# Side-chain swaps in a minibinder against Perkinsus Lsm3

The target was Lsm3 from Perkinsus, a subunit of the spliceosomal U4/U6-U5 snRNP complex. Its site consisted mainly of β-strands bearing mixed polar and hydrophobic side chains, bordered by a helix and a proline-rich tail.

Target sequence: MSSSIQIDEPFELVKLSLDERIQVKCRGDRYLRGRLVAYDSHLNMVLSEVEEVIEPPVKEGVKPPKPIRRELDTIFVRGDGIILVNPPPAKR

Starting sequence of the 89-residue minibinder: MELKEIYEKYKKKYPDAKFELIEWEDDGSKSLFIFKKNGIVIDINQPEDDKFVDVIISIDKNKDVYYGGEEMPLTIEELEEFLDKKLSQ

All structures and binding outcomes here were predicted from modeled interfaces, not measured. Each round modified the best design so far, called the reference. Residues belong to the binder unless attributed to the target.

## Round 1

The swaps were lysine 18 to tyrosine, phenylalanine 33 to lysine and tyrosine 67 to phenylalanine. Lys18 had formed a salt bridge with target Asp29, Phe33 had rested on target Tyr31 and Leu84, and Tyr67 on target Leu13.

The variant was predicted to be a worse binder than the reference. It could not be placed reliably; a lost salt bridge and a charge on a hydrophobic patch were both plausible causes.

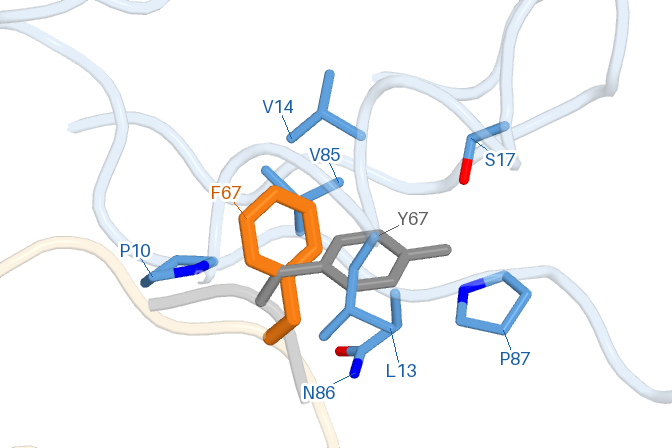
Tyrosine 67 to phenylalanine near target Pro10 and Leu13, with the old side chain gray, the new one orange and target residues blue. Throughout, dashed lines are the polar contacts of just the one model drawn; a bond that most other predictions lack is treated as absent in the text.

## Round 2

This round changed leucine 21 to tyrosine, tyrosine 66 to leucine and glycine 68 to arginine. Leu21 had grazed target Glu55. Tyr66 and Gly68 had paired backbones with target Val85, and Gly68 had also hydrogen-bonded to target Asn86.

Predicted affinity for the target worsened. No dependable pose emerged, possibly because the long arginine crowded the paired strands.

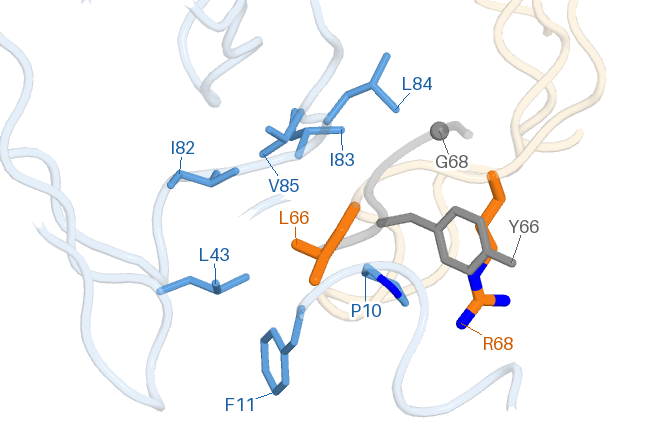
Tyrosine 66 to leucine and glycine 68 to arginine near target Ile83, Leu84 and Val85.

## Round 3

The variant combined leucine 21 to alanine, serine 29 to lysine and glutamate 70 to isoleucine. Leu21 had brushed target Glu55, Ser29 had hydrogen-bonded to target Arg33, and Glu70 had lacked a stable partner.

With these swaps, binding was expected to fall far below that of the reference. The pose was uncertain, and the few original contacts did not explain so large a loss.

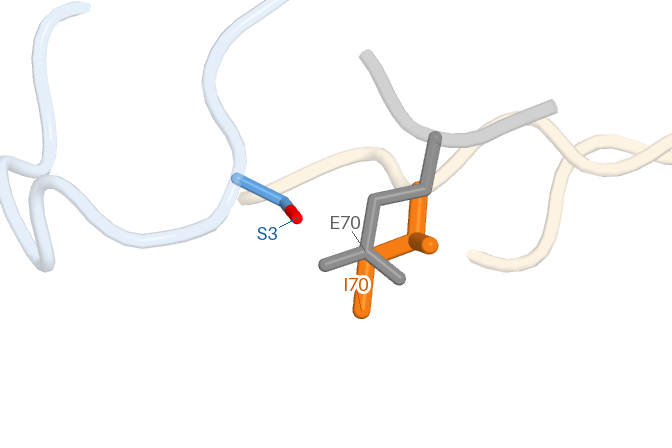
Glutamate 70 to isoleucine near target Ser3, overlaid on the reference pose.

## Round 4

The swaps were serine 29 to arginine and aspartate 60 to threonine. Only Ser29 had made a consistent contact, its hydrogen bond to target Arg33.

Introducing the pair left predicted affinity about unchanged, and the starting design remained the reference. Arg29 lay against target Pro89 but near the like charge of target Arg33. Tyr66 gained backbone pairing with target Ile83 while other packing on the target's tail was lost, so the effects may have canceled.

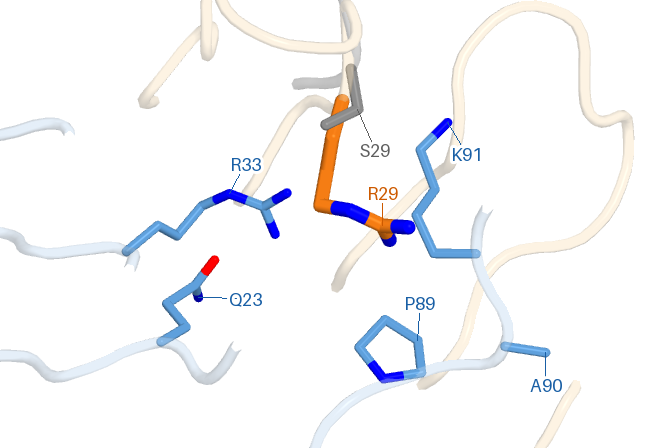
Serine 29 to arginine beside target Arg33 and Pro89.

## Round 5

Next came isoleucine 22 to arginine, tyrosine 67 to isoleucine and glutamate 70 to leucine. Ile22 had nestled against target Tyr31, Val53 and Glu55, and Tyr67 against target Leu13; Glu70 had no regular contact.

This combination badly hurt predicted binding. The model found no convincing arrangement, perhaps because arginine suited the nonpolar contacts of Ile22 poorly or isoleucine could not replace an aromatic ring.

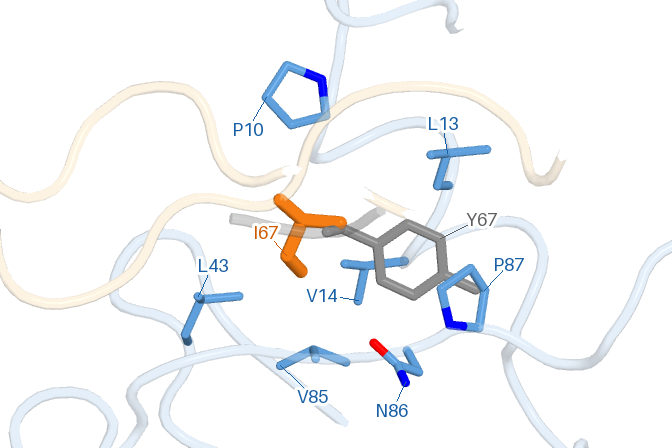
Tyrosine 67 to isoleucine near target Pro10, Leu13 and Val85.

## Round 6

This round changed tryptophan 24 to glutamate and glutamate 71 to histidine. Trp24 had lain across target Gln23, Tyr31, Leu32, Arg33, Glu51 and Val53, whereas Glu71 had only skimmed target Pro87.

The variant was a far worse predicted binder than the reference. Its placement was unresolved. Replacing the broad indole ring with an acid near target Glu51 seemed the likelier cause, although that swap was not isolated.

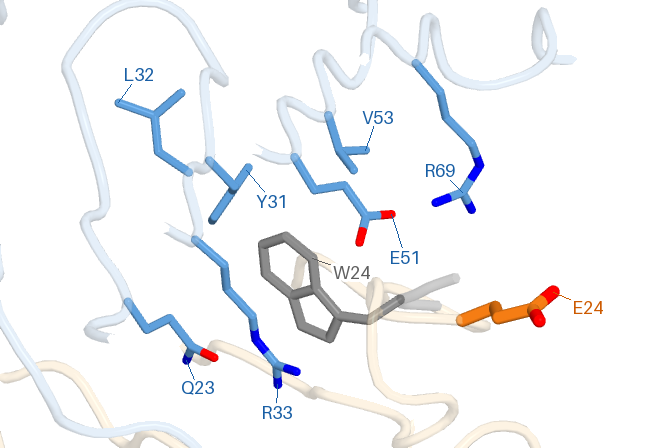
Tryptophan 24 to glutamate among target Tyr31, Arg33 and Glu51, overlaid on the reference pose.

## Round 7

The swaps were tryptophan 24 to aspartate, aspartate 43 to tyrosine and isoleucine 56 to leucine. Trp24 had covered the patch around target Tyr31. Asp43 had hydrogen-bonded to target Gln23 and Asn86 and touched target Leu84, while Ile56 had met target Asn86 and Pro87.

Computed affinity worsened sharply, and no trustworthy pose remained. Losing the indole probably contributed, and Tyr43 may have crowded its polar neighbors.

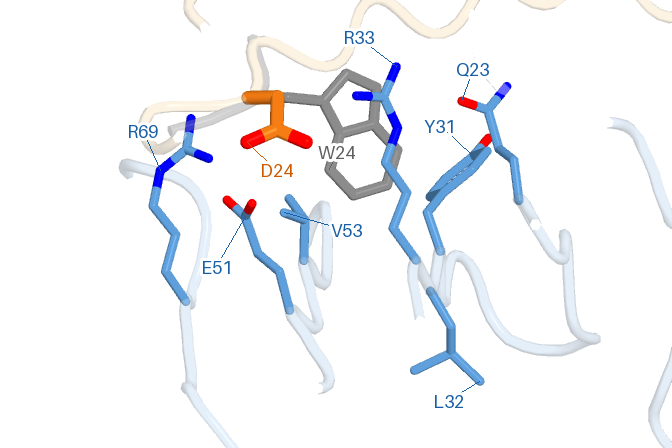
Tryptophan 24 to aspartate among target Tyr31, Glu51 and Val53, overlaid on the reference pose.

## Round 8

The variant paired glutamate 20 to aspartate with glutamate 71 to glutamine. Glu20 had leaned on target Tyr31, close to the like charges of target Asp29 and Glu55. Glu71 had grazed target Pro87.

With both swaps, binding was expected to increase, and the variant became the reference. Asp20 added a hydrogen bond to target Tyr31 and was clear of target Glu55. Gln71 hydrogen-bonded to the backbone of target Pro88 and Ala90. Reduced repulsion from the shorter acid, the amide's ability to donate hydrogen bonds, or both could explain the gain.

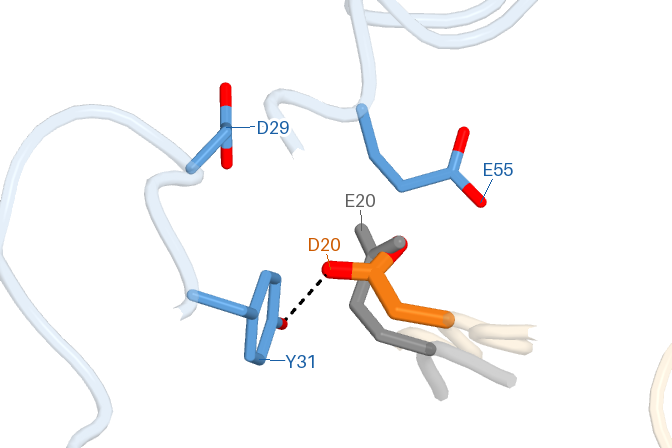
Glutamate 20 to aspartate beside target Asp29, Tyr31 and Glu55.

## Round 9

This round changed aspartate 26 to asparagine, aspartate 50 to leucine and glycine 68 to asparagine. Asp26 had formed a salt bridge with target Arg21 while sitting near acidic target Glu51. Asp50 had paired with target Arg92, and Gly68 had lightly touched target Leu84 and Val85.

Introducing these swaps left modeled affinity about level, so none was kept. Asn26 gained a side-chain hydrogen bond to target Glu51, and Leu50 rested on target Arg92. Relief of repulsion may have offset the lost salt bridges.

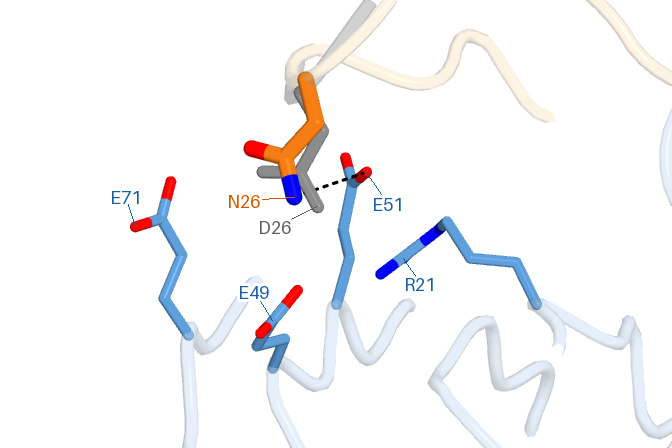
Aspartate 26 to asparagine near target Arg21 and Glu51.

## Round 10

The swaps were tryptophan 24 to alanine, tyrosine 67 to isoleucine and glutamine 71 to methionine. Trp24 had spanned the target's sheet, Tyr67 had contacted target Pro10, Leu13 and Val85 through Pro87, and Gln71 had hydrogen-bonded to the target's tail.

Together they severely hurt predicted binding. No reliable complex was obtained, plausibly because both aromatic rings and the amide were removed at once.

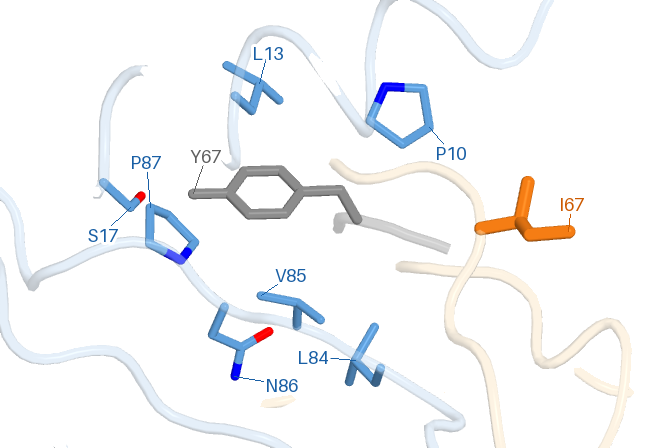
Tyrosine 67 to isoleucine near target Pro10 and Leu13, overlaid on the reference pose.

## Round 11

Next came aspartate 27 to serine, serine 31 to lysine and proline 73 to glutamate. Asp27 had formed a salt bridge with target Arg33, Ser31 had hydrogen-bonded to target Gln23, and Pro73 had brushed target Arg92.

The variant was predicted to bind far worse than the reference. Its pose was uncertain, but removing an acid and adding a long cation near target Arg33 may have been unfavorable.

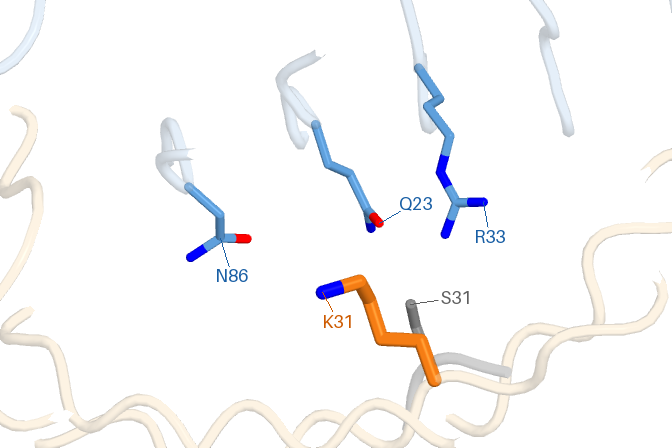
Serine 31 to lysine near target Gln23, Arg33 and Asn86.

## Round 12

The variant combined aspartate 26 to serine, aspartate 43 to asparagine and glycine 69 to lysine. Asp26 had paired with target Arg21 beside target Glu51, Asp43 had hydrogen-bonded to target Asn86, and Gly69 had no lasting contact.

Predicted affinity improved, and all three swaps entered the reference. Ser26 hydrogen-bonded to target Glu51, Asn43 linked target Gln23 and Asn86, and Lys69 found no steady partner. Less negative charge near the target's acids may have helped, although similar relief in round 9 had brought no net gain.

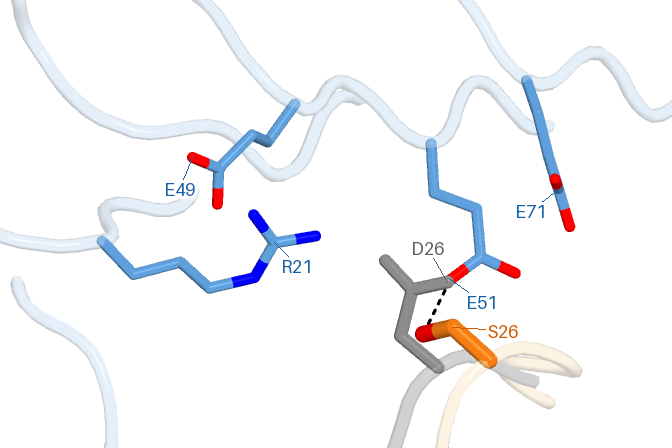
Aspartate 26 to serine near target Arg21 and Glu51.

## Round 13

The swaps were serine 31 to tyrosine, serine 58 to arginine and tyrosine 66 to phenylalanine. Ser31 had hydrogen-bonded to target Gln23 and Arg33, and Ser58 to target Asn86. Tyr66 had paired backbones with target Ile83 and Val85 and touched target Leu84.

With these changes, binding was expected to decrease. Phe66 kept the backbone pairing, Arg58 lay on target Leu84, and the binder's new Tyr31 hydrogen-bonded to target Asn86. Asn43 lost its bond to target Gln23, suggesting that bulky replacements for the serines disturbed a compact polar network.

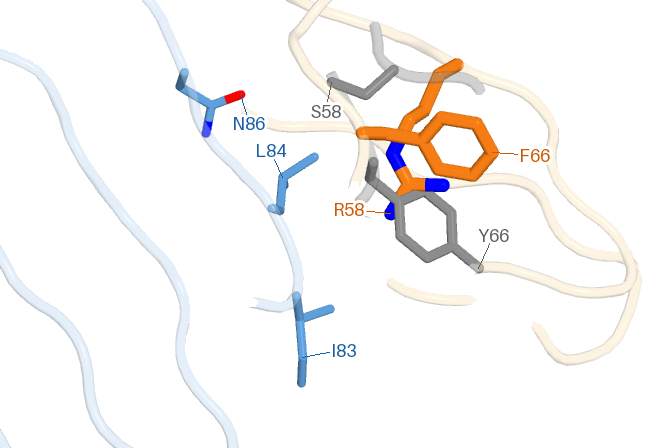
Tyrosine 66 to phenylalanine and serine 58 to arginine beside target Ile83, Leu84 and Asn86.

## Round 14

This round changed lysine 63 to proline, in a loop, and methionine 72 to phenylalanine, in the following strand. Neither original residue had consistently touched the target.

Introducing both increased predicted affinity, and they were carried forward. Neither new residue made a steady contact, though Pro73 now rested on target Arg92. The contacts did not explain the gain; proline may have stiffened the loop before the pairing strand.

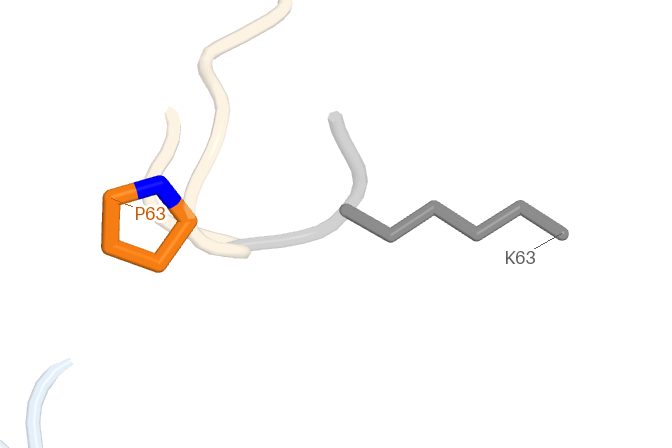
Lysine 63 to proline, with the previous binder overlaid on the new pose and no target residue near enough to draw.

## Round 15

The swaps were serine 31 to alanine, phenylalanine 52 to isoleucine and isoleucine 76 to phenylalanine. Ser31 had hydrogen-bonded to target Gln23, Phe52 had grazed target Arg92, and helical Ile76 had no regular contact.

This set made little difference to predicted binding and was not kept. Ala31 gave up the hydrogen bond, Ile52 engaged target Arg92, and Asp54 lost its salt bridge to that arginine, possibly an even trade.

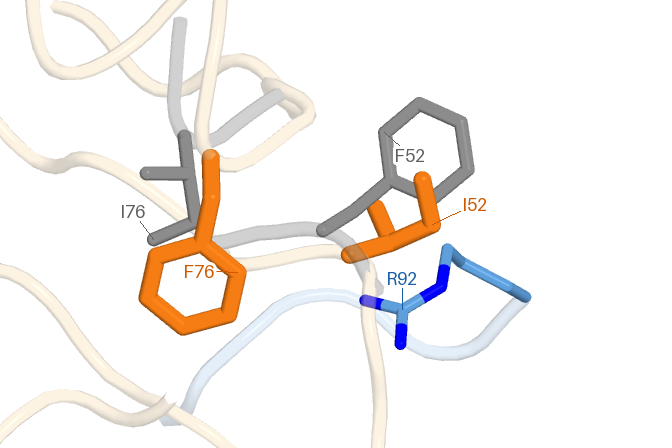
Phenylalanine 52 to isoleucine and isoleucine 76 to phenylalanine, with target Arg92.

## Round 16

The variant paired serine 26 to tyrosine with asparagine 45 to lysine. Ser26 had hydrogen-bonded to target Glu51, and Asn45 to target Gln23.

It was predicted to be a far worse binder than the reference, and could not be positioned with confidence. Tyrosine may have overfilled the loop site, or lysine may have disrupted the bonding around target Gln23.

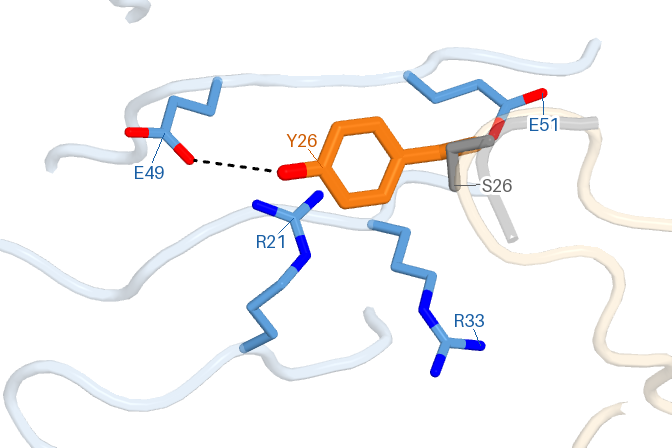
Serine 26 to tyrosine near target Arg21, Arg33 and Glu51.

## Round 17

Next came asparagine 45 to glutamine, phenylalanine 52 to tyrosine and lysine 69 to histidine. Asn45 had hydrogen-bonded to target Gln23, Phe52 had skimmed target Arg92, and Lys69 had by now formed a salt bridge with target Glu9.

Computed affinity worsened. Gln45, Tyr52 and His69 made hydrogen bonds with target Pro87, Arg92 and Ile7, respectively. These apparently failed to compensate for the lost salt bridge and the separation of Tyr67 from target Leu43 and Val85.

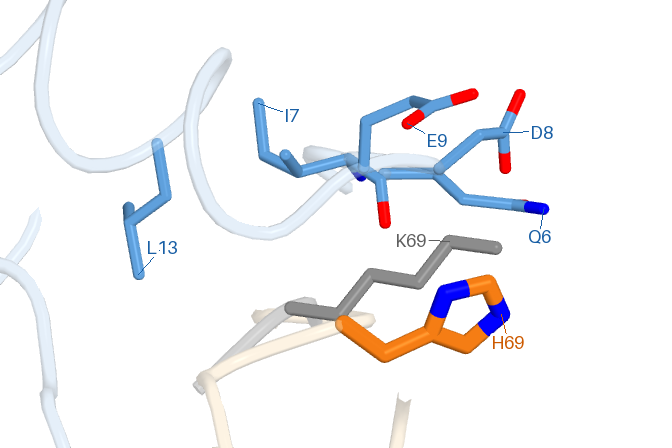
Lysine 69 to histidine near target Gln6, Ile7 and Glu9.

## Round 18

The swaps were glutamate 25 to asparagine, isoleucine 56 to phenylalanine and lysine 69 to tryptophan. Glu25 had formed a salt bridge with target Arg69, and binder Lys69 with target Glu9. Ile56 had rested on target Asn86 and Pro87.

With these swaps, binding was expected to fall below that of the reference. Phe56 kept the same partners, but both salt bridges disappeared, a likely source of the decline.

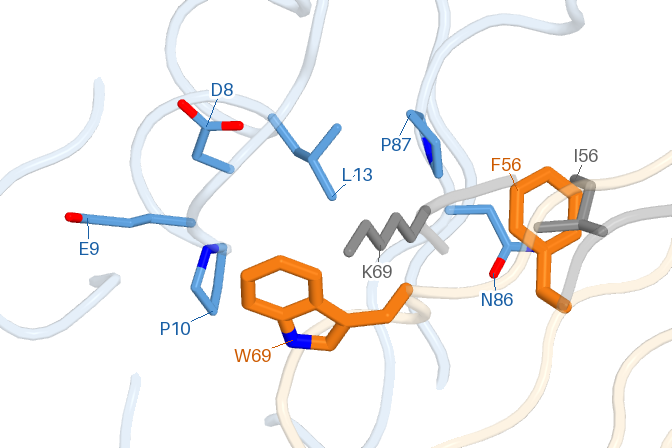
Lysine 69 to tryptophan and isoleucine 56 to phenylalanine, with target Glu9, Leu13, Asn86 and Pro87.

## Round 19

This round changed serine 31 to alanine, phenylalanine 52 to isoleucine and aspartate 60 to lysine. Ser31 had hydrogen-bonded to target Gln23, Phe52 had brushed target Arg92, and Asp60 had no stable partner.

Introducing the three increased predicted affinity, and the variant became the reference. Ile52 lay against target Arg92, Asp20 gained a salt bridge to target Lys25, and Trp24 and Ser26 gained hydrogen bonds to target Gln23 and Arg33, respectively. Comparison with round 15 suggested that either Lys60 helped, despite lacking a steady contact, or Phe76 had masked a benefit of the shared swaps.

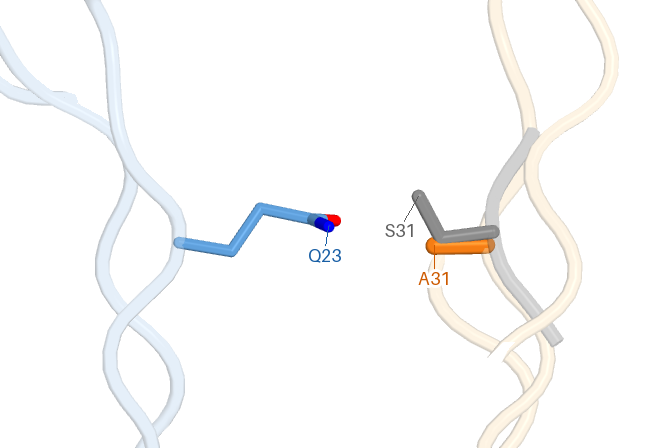
Serine 31 to alanine beside target Gln23.

## The resulting design and what the predictions favored

The round 19 variant was the best overall, with a confidently modeled interface and far better predicted binding than the start. It carried the swaps from rounds 8, 12, 14 and 19.

Final sequence: MELKEIYEKYKKKYPDAKFDLIEWESDGSKALFIFKKNGIVININQPEDDKIVDVIISIKKNPDVYYGKEQFPLTIEELEEFLDKKLSQ

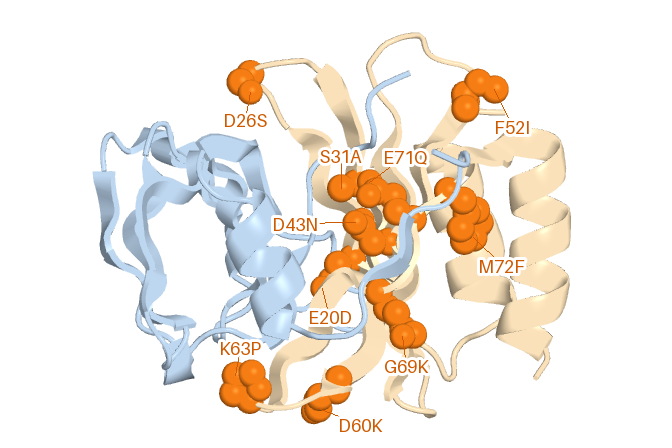
The final complex, with the target pale blue, the binder pale orange and side chains that differ from the start as orange spheres.

Because swaps always came in groups, preferences at single positions remained inferences. The predictions favored a hydrophobic cluster of Ile22, Trp24 and Phe33 around target Tyr31. They also favored a strand paired with target Ile83 and Val85 through Tyr66 and Gly68, with Tyr67 against the target's helix. Every variant that replaced Trp24 or Tyr67 was predicted to bind worse.

Around these anchors, the predictions favored a short acid at binder position 20, small neutral residues at 26, 31 and 58, and amides at 43, 45 and 71. Favored charges were complementary: Glu25 and Asp27 faced target Arg69 and Arg33, and Lys69 faced target Asp8 or Glu9. Pro63, which ended up against target Pro10, Phe11 and Leu43, accompanied a predicted gain, as did Ile52, Lys60 and Phe72.

The predictions argued against stripping the aromatic anchors, putting charges into the hydrophobic cluster, giving up the salt bridges at positions 25, 27 and 69, and crowding the polar sites around target Gln23, Glu51 and Asn86 with large side chains.